Mutational analysis of an antibody Fv designed against serine acetyltransferase

The target was bacterial serine acetyltransferase, modelled with this sequence: MNVYKWYKVSRVLYEWKIPFIPGFITYLIRFIFGCYIPFSARIGKRTTLGYGGLGIVIHRRAIIGDNCIINAGVTIGGTSKKNNVPKLGDKVYVGTGAKILGPVSIGNNVVIGANAVVLKDIPDNCMVVGIPAKIVKTDINIDNYL

The starting Fv, numbered sequentially along each chain, was: VH: QVQLQESGPGLVAPSQSLSITCTVSGFSLTSYRVNWVRQPPGKGLEWLGMIYDTGYIAYNSALKSRLSISKDNSKSQVFLKMNSLHTDDTARYYCARQVINITDYWGQGTTLTVSS VL: DIVLTQSPASLSASVGETVTITCRASGNILGLIAWYQQKQGKSPQLLVYYNHKLFDGVPSRFSGSGSGTQYSLKINSLQPEDFGSYYCQHTYDLPTTFGGGTKLEIK

Structure prediction before any mutation:
Amino acid sequence: MNVYKWYKVSRVLYEWKIPFIPGFITYLIRFIFGCYIPFSARIGKRTTLGYGGLGIVIHRRAIIGDNCIINAGVTIGGTSKKNNVPKLGDKVYVGTGAKILGPVSIGNNVVIGANAVVLKDIPDNCMVVGIPAKIVKTDINIDNYL
Amino acid sequence: QVQLQESGPGLVAPSQSLSITCTVSGFSLTSYRVNWVRQPPGKGLEWLGMIYDTGYIAYNSALKSRLSISKDNSKSQVFLKMNSLHTDDTARYYCARQVINITDYWGQGTTLTVSS
Amino acid sequence: DIVLTQSPASLSASVGETVTITCRASGNILGLIAWYQQKQGKSPQLLVYYNHKLFDGVPSRFSGSGSGTQYSLKINSLQPEDFGSYYCQHTYDLPTTFGGGTKLEIK
Repeated sequence: MNVYKWYKVSRVLYEWKIPFIPGFITYLIRFIFGCYIPFSARIGKRTTLGYGGLGIVIHRRAIIGDNCIINAGVTIGGTSKKNNVPKLGDKVYVGTGAKILGPVSIGNNVVIGANAVVLKDIPDNCMVVGIPAKIVKTDINIDNYL
Repeated sequence: QVQLQESGPGLVAPSQSLSITCTVSGFSLTSYRVNWVRQPPGKGLEWLGMIYDTGYIAYNSALKSRLSISKDNSKSQVFLKMNSLHTDDTARYYCARQVINITDYWGQGTTLTVSS
Repeated sequence: DIVLTQSPASLSASVGETVTITCRASGNILGLIAWYQQKQGKSPQLLVYYNHKLFDGVPSRFSGSGSGTQYSLKINSLQPEDFGSYYCQHTYDLPTTFGGGTKLEIK
């Protein structure tokens, strides 16, 4: 059973309003897989948590679309303010070690380079790299970069 | 159909407070951002602030001390409040929908006149 | 803050002419610019976003171009309904800002 399936079980139990068990599963995920993938985050269908989720940290209120690839060591986090959470669209590739921080929206069909630090909104169909992340290509076909 | 409609008091005295309501239809406030923009008579557009789908709020720093933006997702309403009005605040006030960084639909606007 | 300087401030042209409105940014905005049309007494209407993409229902005689700090909106073969005011806006960073506007008048 992969880490996404563990998360999905915790999410389903949370949606059924089962107390305590979703949080316990989130704790077990951290212990077993070395990642923080909370039940309260919304993670879409067919989204891959790379290398068994190793080193991935996802904000409790983060929203991640369908068909994404979230590689090892990625942080999808907010700032200290409660409503400061990131939101990712569909078909987003997040390279190893990238950081997506703050109240940013990432569009559909986006490539985020390894170790990039994303602090601003990213339009659909873009490739971004660097620290801070900058758009280096527009109008990409994401299938060319997978 | 996506629609935004502003409603406000029309005429307000200086030093008093403004409250404008933006009522939206055809989309959910949990999925889209809403901007507030004003336009003084015969002049250009000035961004006032934005409320995110998540509830995060960004303000124009020049006006931040006087502005308050909030929303009620269940009523499909976004609220703009501004204190300590000056005659310079006379303008048409718009709410506008935003997807990521695209502002695609605007309300018709409501005119505020600040006069004794 | 990024400041947009729009020129010309006003422009007179005849139906059938081609006009170009320019928008200069105080810093690189990476093509994250939108263009709006505002007719007298009406709200702004989105024409172009992401520099070159036409919003739904916008005629193909409108086009955006540019890169870095220099951007333009081109209107080919002006029609009577094209007269009004035009604004550029950057969406690169907060605060988002608008250009000062260009009033397009019938000659």

All structures and binding outcomes described here came from prediction, and none was measured.

Heavy R33→N in CDR-H1, together with light Y50→S in CDR-L2, was likely a major setback. Heavy R33 had formed a salt bridge with target D121 and a hydrogen bond with target S105, while light Y50 had rested against target P123. The variant could not be placed reliably on the target. Either the lost charge or the lost ring could have been responsible, and the starting design remained the parent.

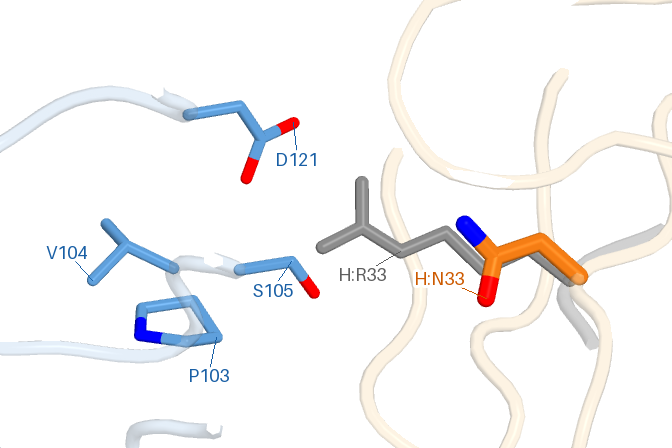
Heavy R33→N laid onto the parent's pose near target S105 and D121, with the old side chain in gray, the new one in orange and target residues in blue. These views use one predicted model apiece and draw its polar contacts as dashes; the text goes by what most predictions agree on, which may be fewer bonds.

In our computational screen, heavy N101→T in CDR-H3 with light Y92→A in CDR-L3 was predicted to weaken binding. Heavy N101 had only grazed target P123, whereas light Y92 had hydrogen-bonded to target K120. No dependable binding mode emerged. Alanine may have been too short to reach the lysine, but the two effects could not be separated, and neither mutation was kept.

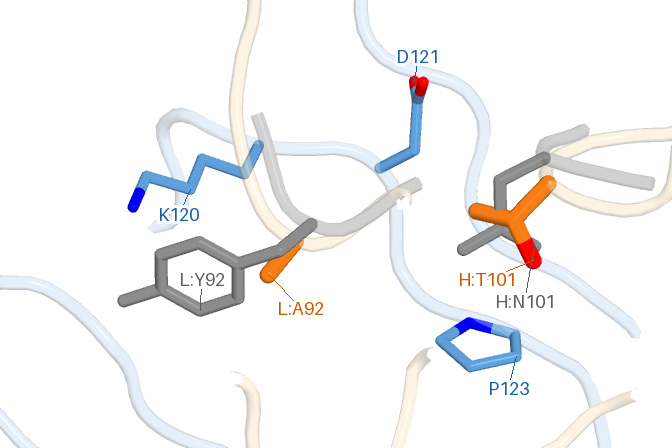
Heavy N101→T and light Y92→A with target K120, D121 and P123.

The CDR-H2 mutation heavy Y56→S, combined with light Y50→W and H52→N in CDR-L2, greatly weakened predicted binding. Heavy Y56 had lain across target N83, N84 and P103, light Y50 had met target P123, and light H52 had brushed target D139. The new arrangement was uncertain, and the variant was dropped. Removing one ring and enlarging another could each have spoiled the fit.

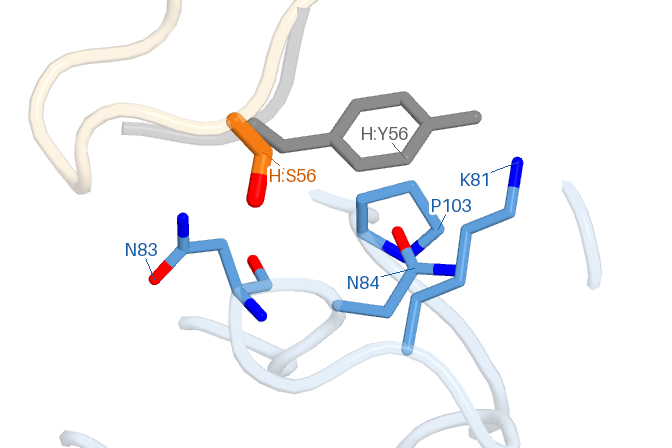
Heavy Y56→S laid onto the parent's pose beside target N83, N84 and P103.

Following light L30→E in CDR-L1, the complex was predicted to be more stable. The leucine had made only marginal contact with target I135. Glutamate formed salt bridges with target K120 and K134, packed against the latter and hydrogen-bonded to the backbone of target I135. A carboxylate apparently suited this basic patch and its accessible strand backbone. Elsewhere, light D93 lost its salt bridge to target K120, and packing lapsed between heavy Y56 and target N84 and between heavy I100 and target D121. This variant became the parent.

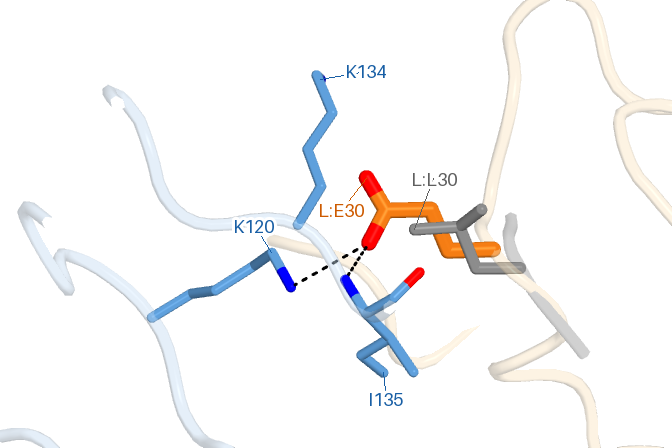
Light L30→E with target K120, K134 and I135.

Grafting heavy S31→K in CDR-H1 and light H52→K onto the parent improved its modelled grip on the target. Heavy position 31 only skimmed target K87 both before and after, and light K52 had no persistent contact where histidine had brushed target D139. Heavy Y56 regained its packing against target N84, but the contacts of the two lysines did not explain the gain. Both were carried forward.

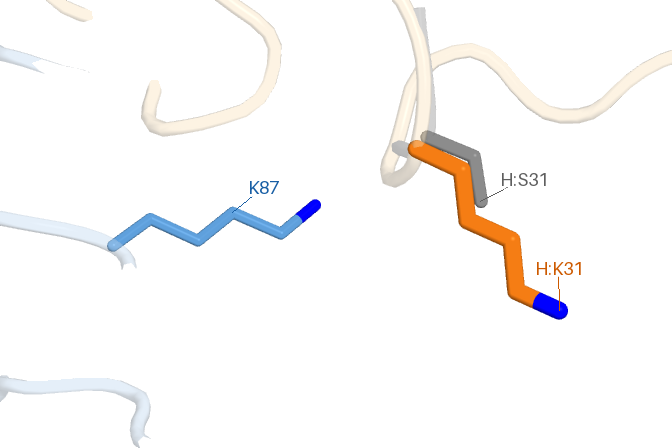
Heavy S31→K beside target K87.

Heavy Y52→D in CDR-H2 was likely a severe setback. The tyrosine had packed against target P103, and with aspartate in its place the Fv had no well-defined position on the target. Aromatic rings pair well with proline, so a short, charged side chain was probably a poor substitute in this setting. The parent was retained.

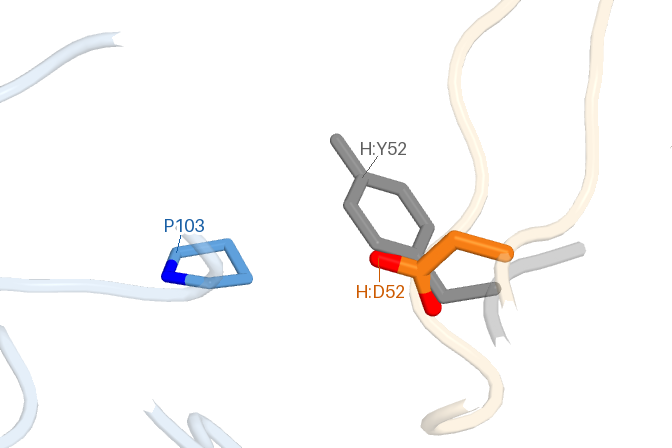
Heavy Y52→D beside target P103.

The combination of heavy Y52→F, heavy G55→S and light Y92→P was predicted to weaken binding sharply. In the parent, heavy Y52 had contacted target P103, the backbone of heavy G55 in CDR-H2 had hydrogen-bonded to target N83, and light Y92 had leaned on target K120. The model was too uncertain to assign new contacts. Replacing glycine or introducing proline can distort a loop, but no single mutation could be blamed, and all were discarded.

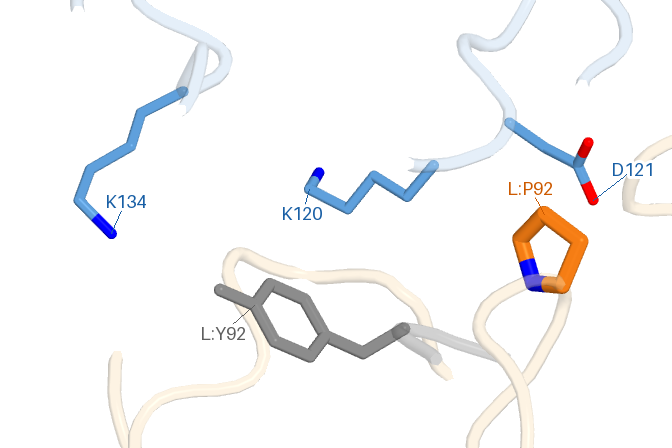
Light Y92→P laid onto the parent's pose near target K120, D121 and K134.

Two conservative mutations, heavy I100→V in CDR-H3 and light Y92→F, weakened computed binding. Isoleucine had packed against target S105, whereas the shorter valine made only glancing contacts with target S105, G107, D121, I122 and P123. Light F92 still lay against target K120. This suggested looser CDR-H3 packing as a cause, although the valine was not tested alone. The pair was not adopted.

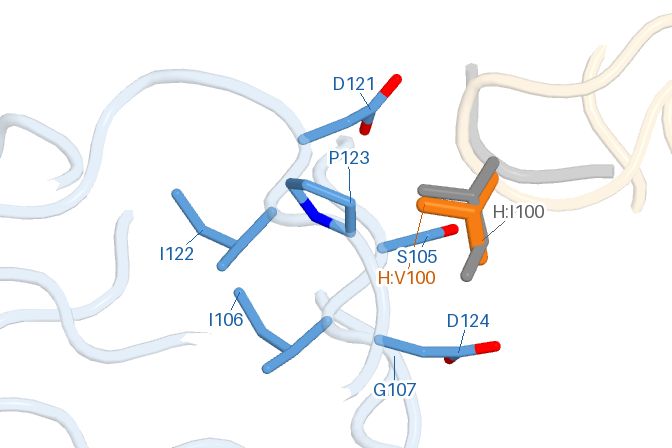
Heavy I100→V among target S105, G107, D121, I122 and P123.

Following heavy N101→T and light E30→M, the modelled complex was far less stable. Threonine, like asparagine, scarcely reached target D121 and P123. Methionine packed against target I135 but lacked glutamate's hydrogen bond to that residue's backbone and its salt bridges to target K120 and K134. Light D93 recovered its salt bridge to target K120, while light Y92 ceased to pack on that lysine and heavy Y56 lost its packing with target N84. The missing carboxylate seemed the likelier cause, and the parent was kept.

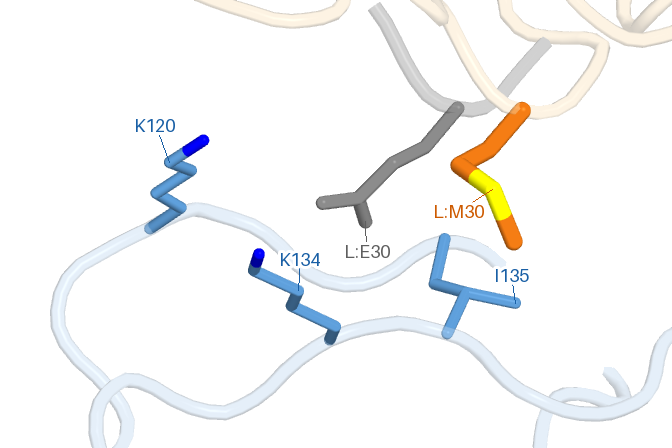
Light E30→M with target K120, K134 and I135.

Grafting light Y92→R onto the parent left its predicted grip about the same. Arginine preserved the packing against target K120 but brought a second positive charge close to it. That lysine also exchanged its salt bridge with light E30 for one with light D93. The nearby acid may have offset the repulsion. With no clear gain, the parent stayed as it was.

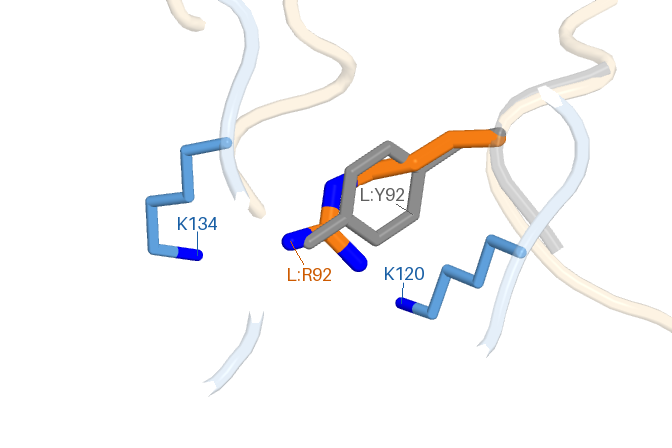
Light Y92→R with target K120 and K134.

Heavy Y56→R together with heavy N101→I was likely a large step backward. The tyrosine had covered target N83, N84 and P103, while the asparagine had sat at the fringe of target D121, I122 and P123. No reliable complex was obtained, and the variant was set aside. A flexible, charged arginine may have replaced the flat ring poorly, though the branched isoleucine could also have interfered.

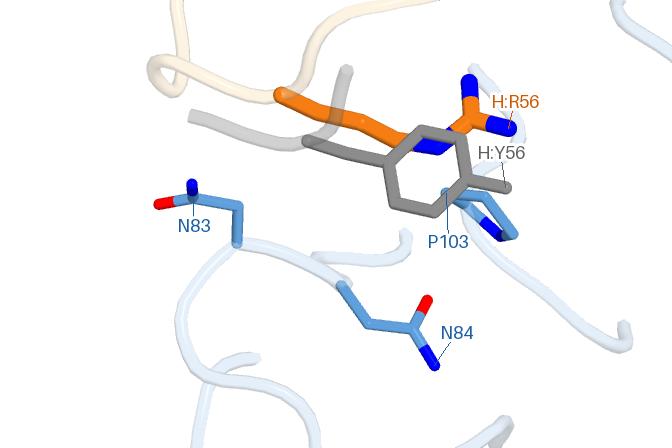
Heavy Y56→R with target N83, N84 and P103.

In the screen, heavy Y52→R with light Y50→P was predicted to weaken binding substantially. Arginine kept the packing against target P103 and added hydrogen bonds to target S105 and to the backbone of target V85, P103 and V104. However, light P50 made no lasting contact where tyrosine had met target P123, and heavy T54 lost its hydrogen bond to the backbone of target N83. The added bonds apparently did not repay these losses or the possible cost of burying a charge, and neither mutation was retained.

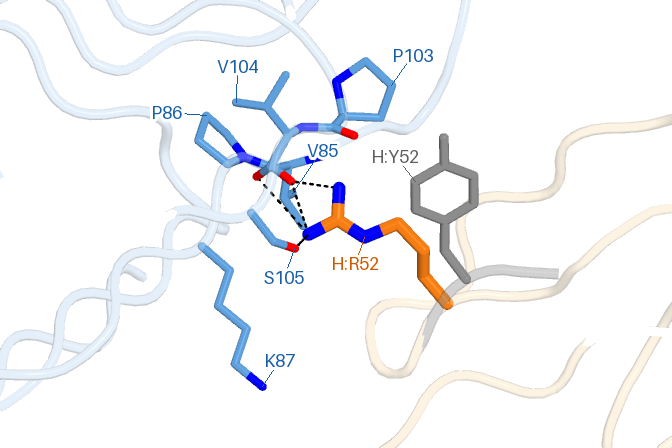
Heavy Y52→R with target V85, P103, V104 and S105.

The hydroxyl-removing mutation heavy Y56→F left predicted binding essentially as it was. Phenylalanine still packed against target N83 and P103, giving up only the contact with target N84. The ring therefore appeared to supply most of what this position contributed. The parent kept its tyrosine.

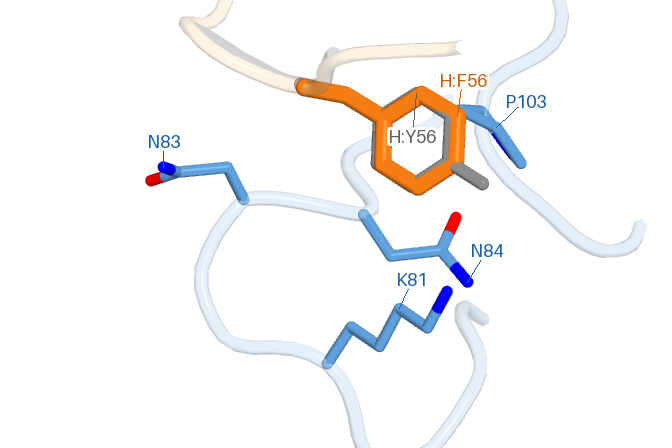
Heavy Y56→F with target N83, N84 and P103.

Following light E30→G, the complex was computed to be less stable. Glycine made no consistent contact with the target, so the salt bridges to target K120 and K134, the packing on target K134 and the hydrogen bond to the target I135 backbone all disappeared. This single mutation supported a direct contribution from the glutamate side chain, which was retained.

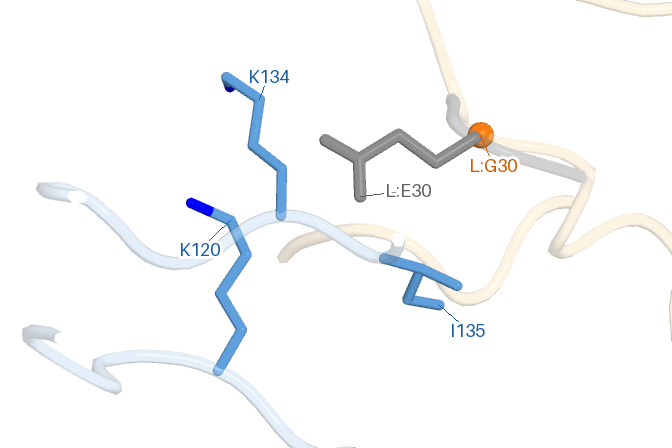
Light E30→G with target K120, K134 and I135.

Grafting light E30→M alone onto the parent greatly loosened its predicted grip. Methionine again traded glutamate's polar contacts for packing against target I135, and light Y92 again lost its packing against target K120. Methionine was thus sufficient for a large loss without heavy N101→T, and it was rejected. Since it cost more than glycine, and leucine had also been inferior to glutamate, hydrophobic bulk seemed poorly suited to this lysine-flanked site.

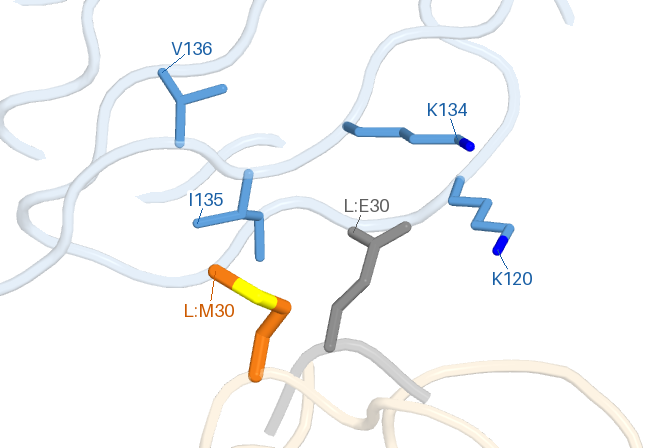
Light E30→M with target K120, K134, I135 and V136.

Heavy Y52→S with heavy D53→V, neighbours in CDR-H2, was likely a serious setback. The pair removed both the ring that had rested on target P103 and the carboxylate that had formed a salt bridge with target K87. The variant's position on the target could not be established, and either loss might have accounted for the result. The parent was unchanged.

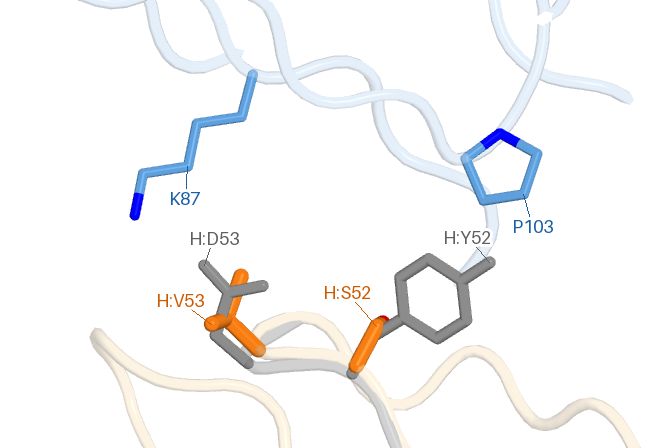
Heavy D53→V and Y52→S laid onto the parent's pose near target K87 and P103.

In our computational screen, heavy T54→W in CDR-H2, heavy V99→P in CDR-H3 and light Y92→R were together predicted to strengthen binding. Threonine had packed against target V85, whereas tryptophan spread over target I63, N83, K87, P103 and S105 and preserved the hydrogen bond to the target N83 backbone. Heavy position 99 had no stable target contact as either valine or proline. Light R92 packed against target K120 despite their like charges and hydrogen-bonded to the backbone of target D121.

The surrounding contacts also shifted. Heavy Y52 exchanged its packing on target P103 for a hydrogen bond to target D121, heavy D53 and N101 gained packing against target K87 and P123 respectively, and light E30 lost its salt bridge to target K120. The broad tryptophan contact was a plausible source of the gain, since light Y92→R alone had been neutral, but an effect of proline on loop shape or cooperation among the mutations could not be excluded. All three were kept.

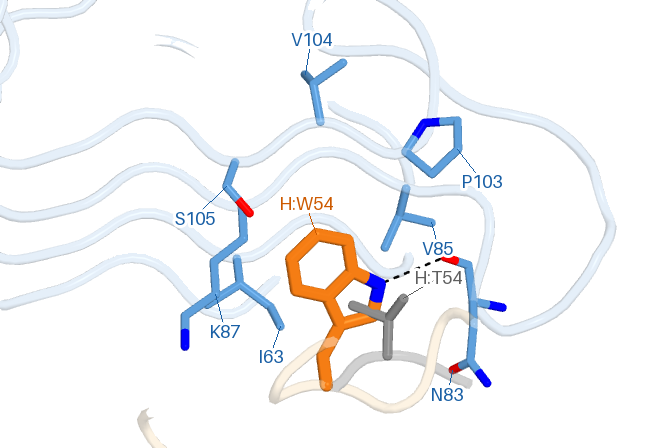
Heavy T54→W with target I63, N83, V85, K87, P103 and S105.

This variant was the best overall and was predicted to bind far better than the starting design. It carried heavy S31→K, T54→W and V99→P and light L30→E, H52→K and Y92→R, giving the sequence: VH: QVQLQESGPGLVAPSQSLSITCTVSGFSLTKYRVNWVRQPPGKGLEWLGMIYDWGYIAYNSALKSRLSISKDNSKSQVFLKMNSLHTDDTARYYCARQPINITDYWGQGTTLTVSS VL: DIVLTQSPASLSASVGETVTITCRASGNIEGLIAWYQQKQGKSPQLLVYYNKKLFDGVPSRFSGSGSGTQYSLKINSLQPEDFGSYYCQHTRDLPTTFGGGTKLEIK

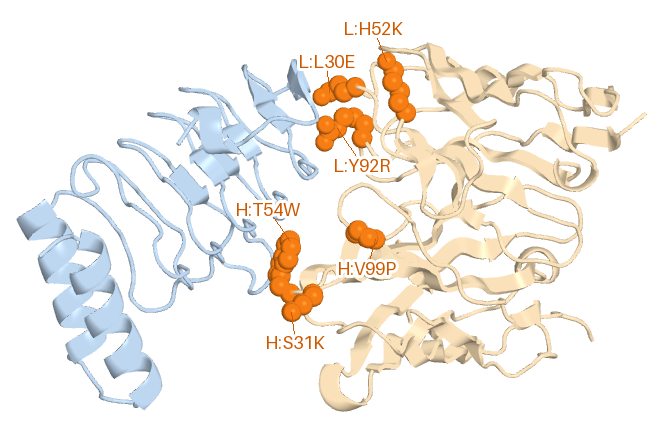
The whole final complex, with the target in pale blue, the Fv in pale orange and side chains that differ from the start as orange spheres.

Taken together, the predictions favored a binder that laid large side chains over the target's loops and placed acids beside its lysines. In CDR-H2, this meant tyrosine or phenylalanine at heavy 56 against target N83 and P103, tyrosine at heavy 52 and, on evidence from combined mutations only, aspartate at heavy 53 facing target K87, tryptophan at heavy 54 and glycine at heavy 55. In the light chain, the clearest preference was for glutamate at position 30, which in the final model packed against target K134 and hydrogen-bonded to the target I135 backbone. Light 92 accepted tyrosine or arginine, both able to lie along target K120.

The favored design also packed heavy I100 against target S105 and P123 and light Y50 against target P123, and formed salt bridges from heavy R33 to target D121, light K53 to target D139 and light D93 to target K120, although none of these residues was mutated alone. The predictions disfavored methionine, leucine or glycine at light 30, aspartate at heavy 52, and combinations that removed the rings at heavy 52, heavy 56 or light 50 or placed alanine or proline at light 92.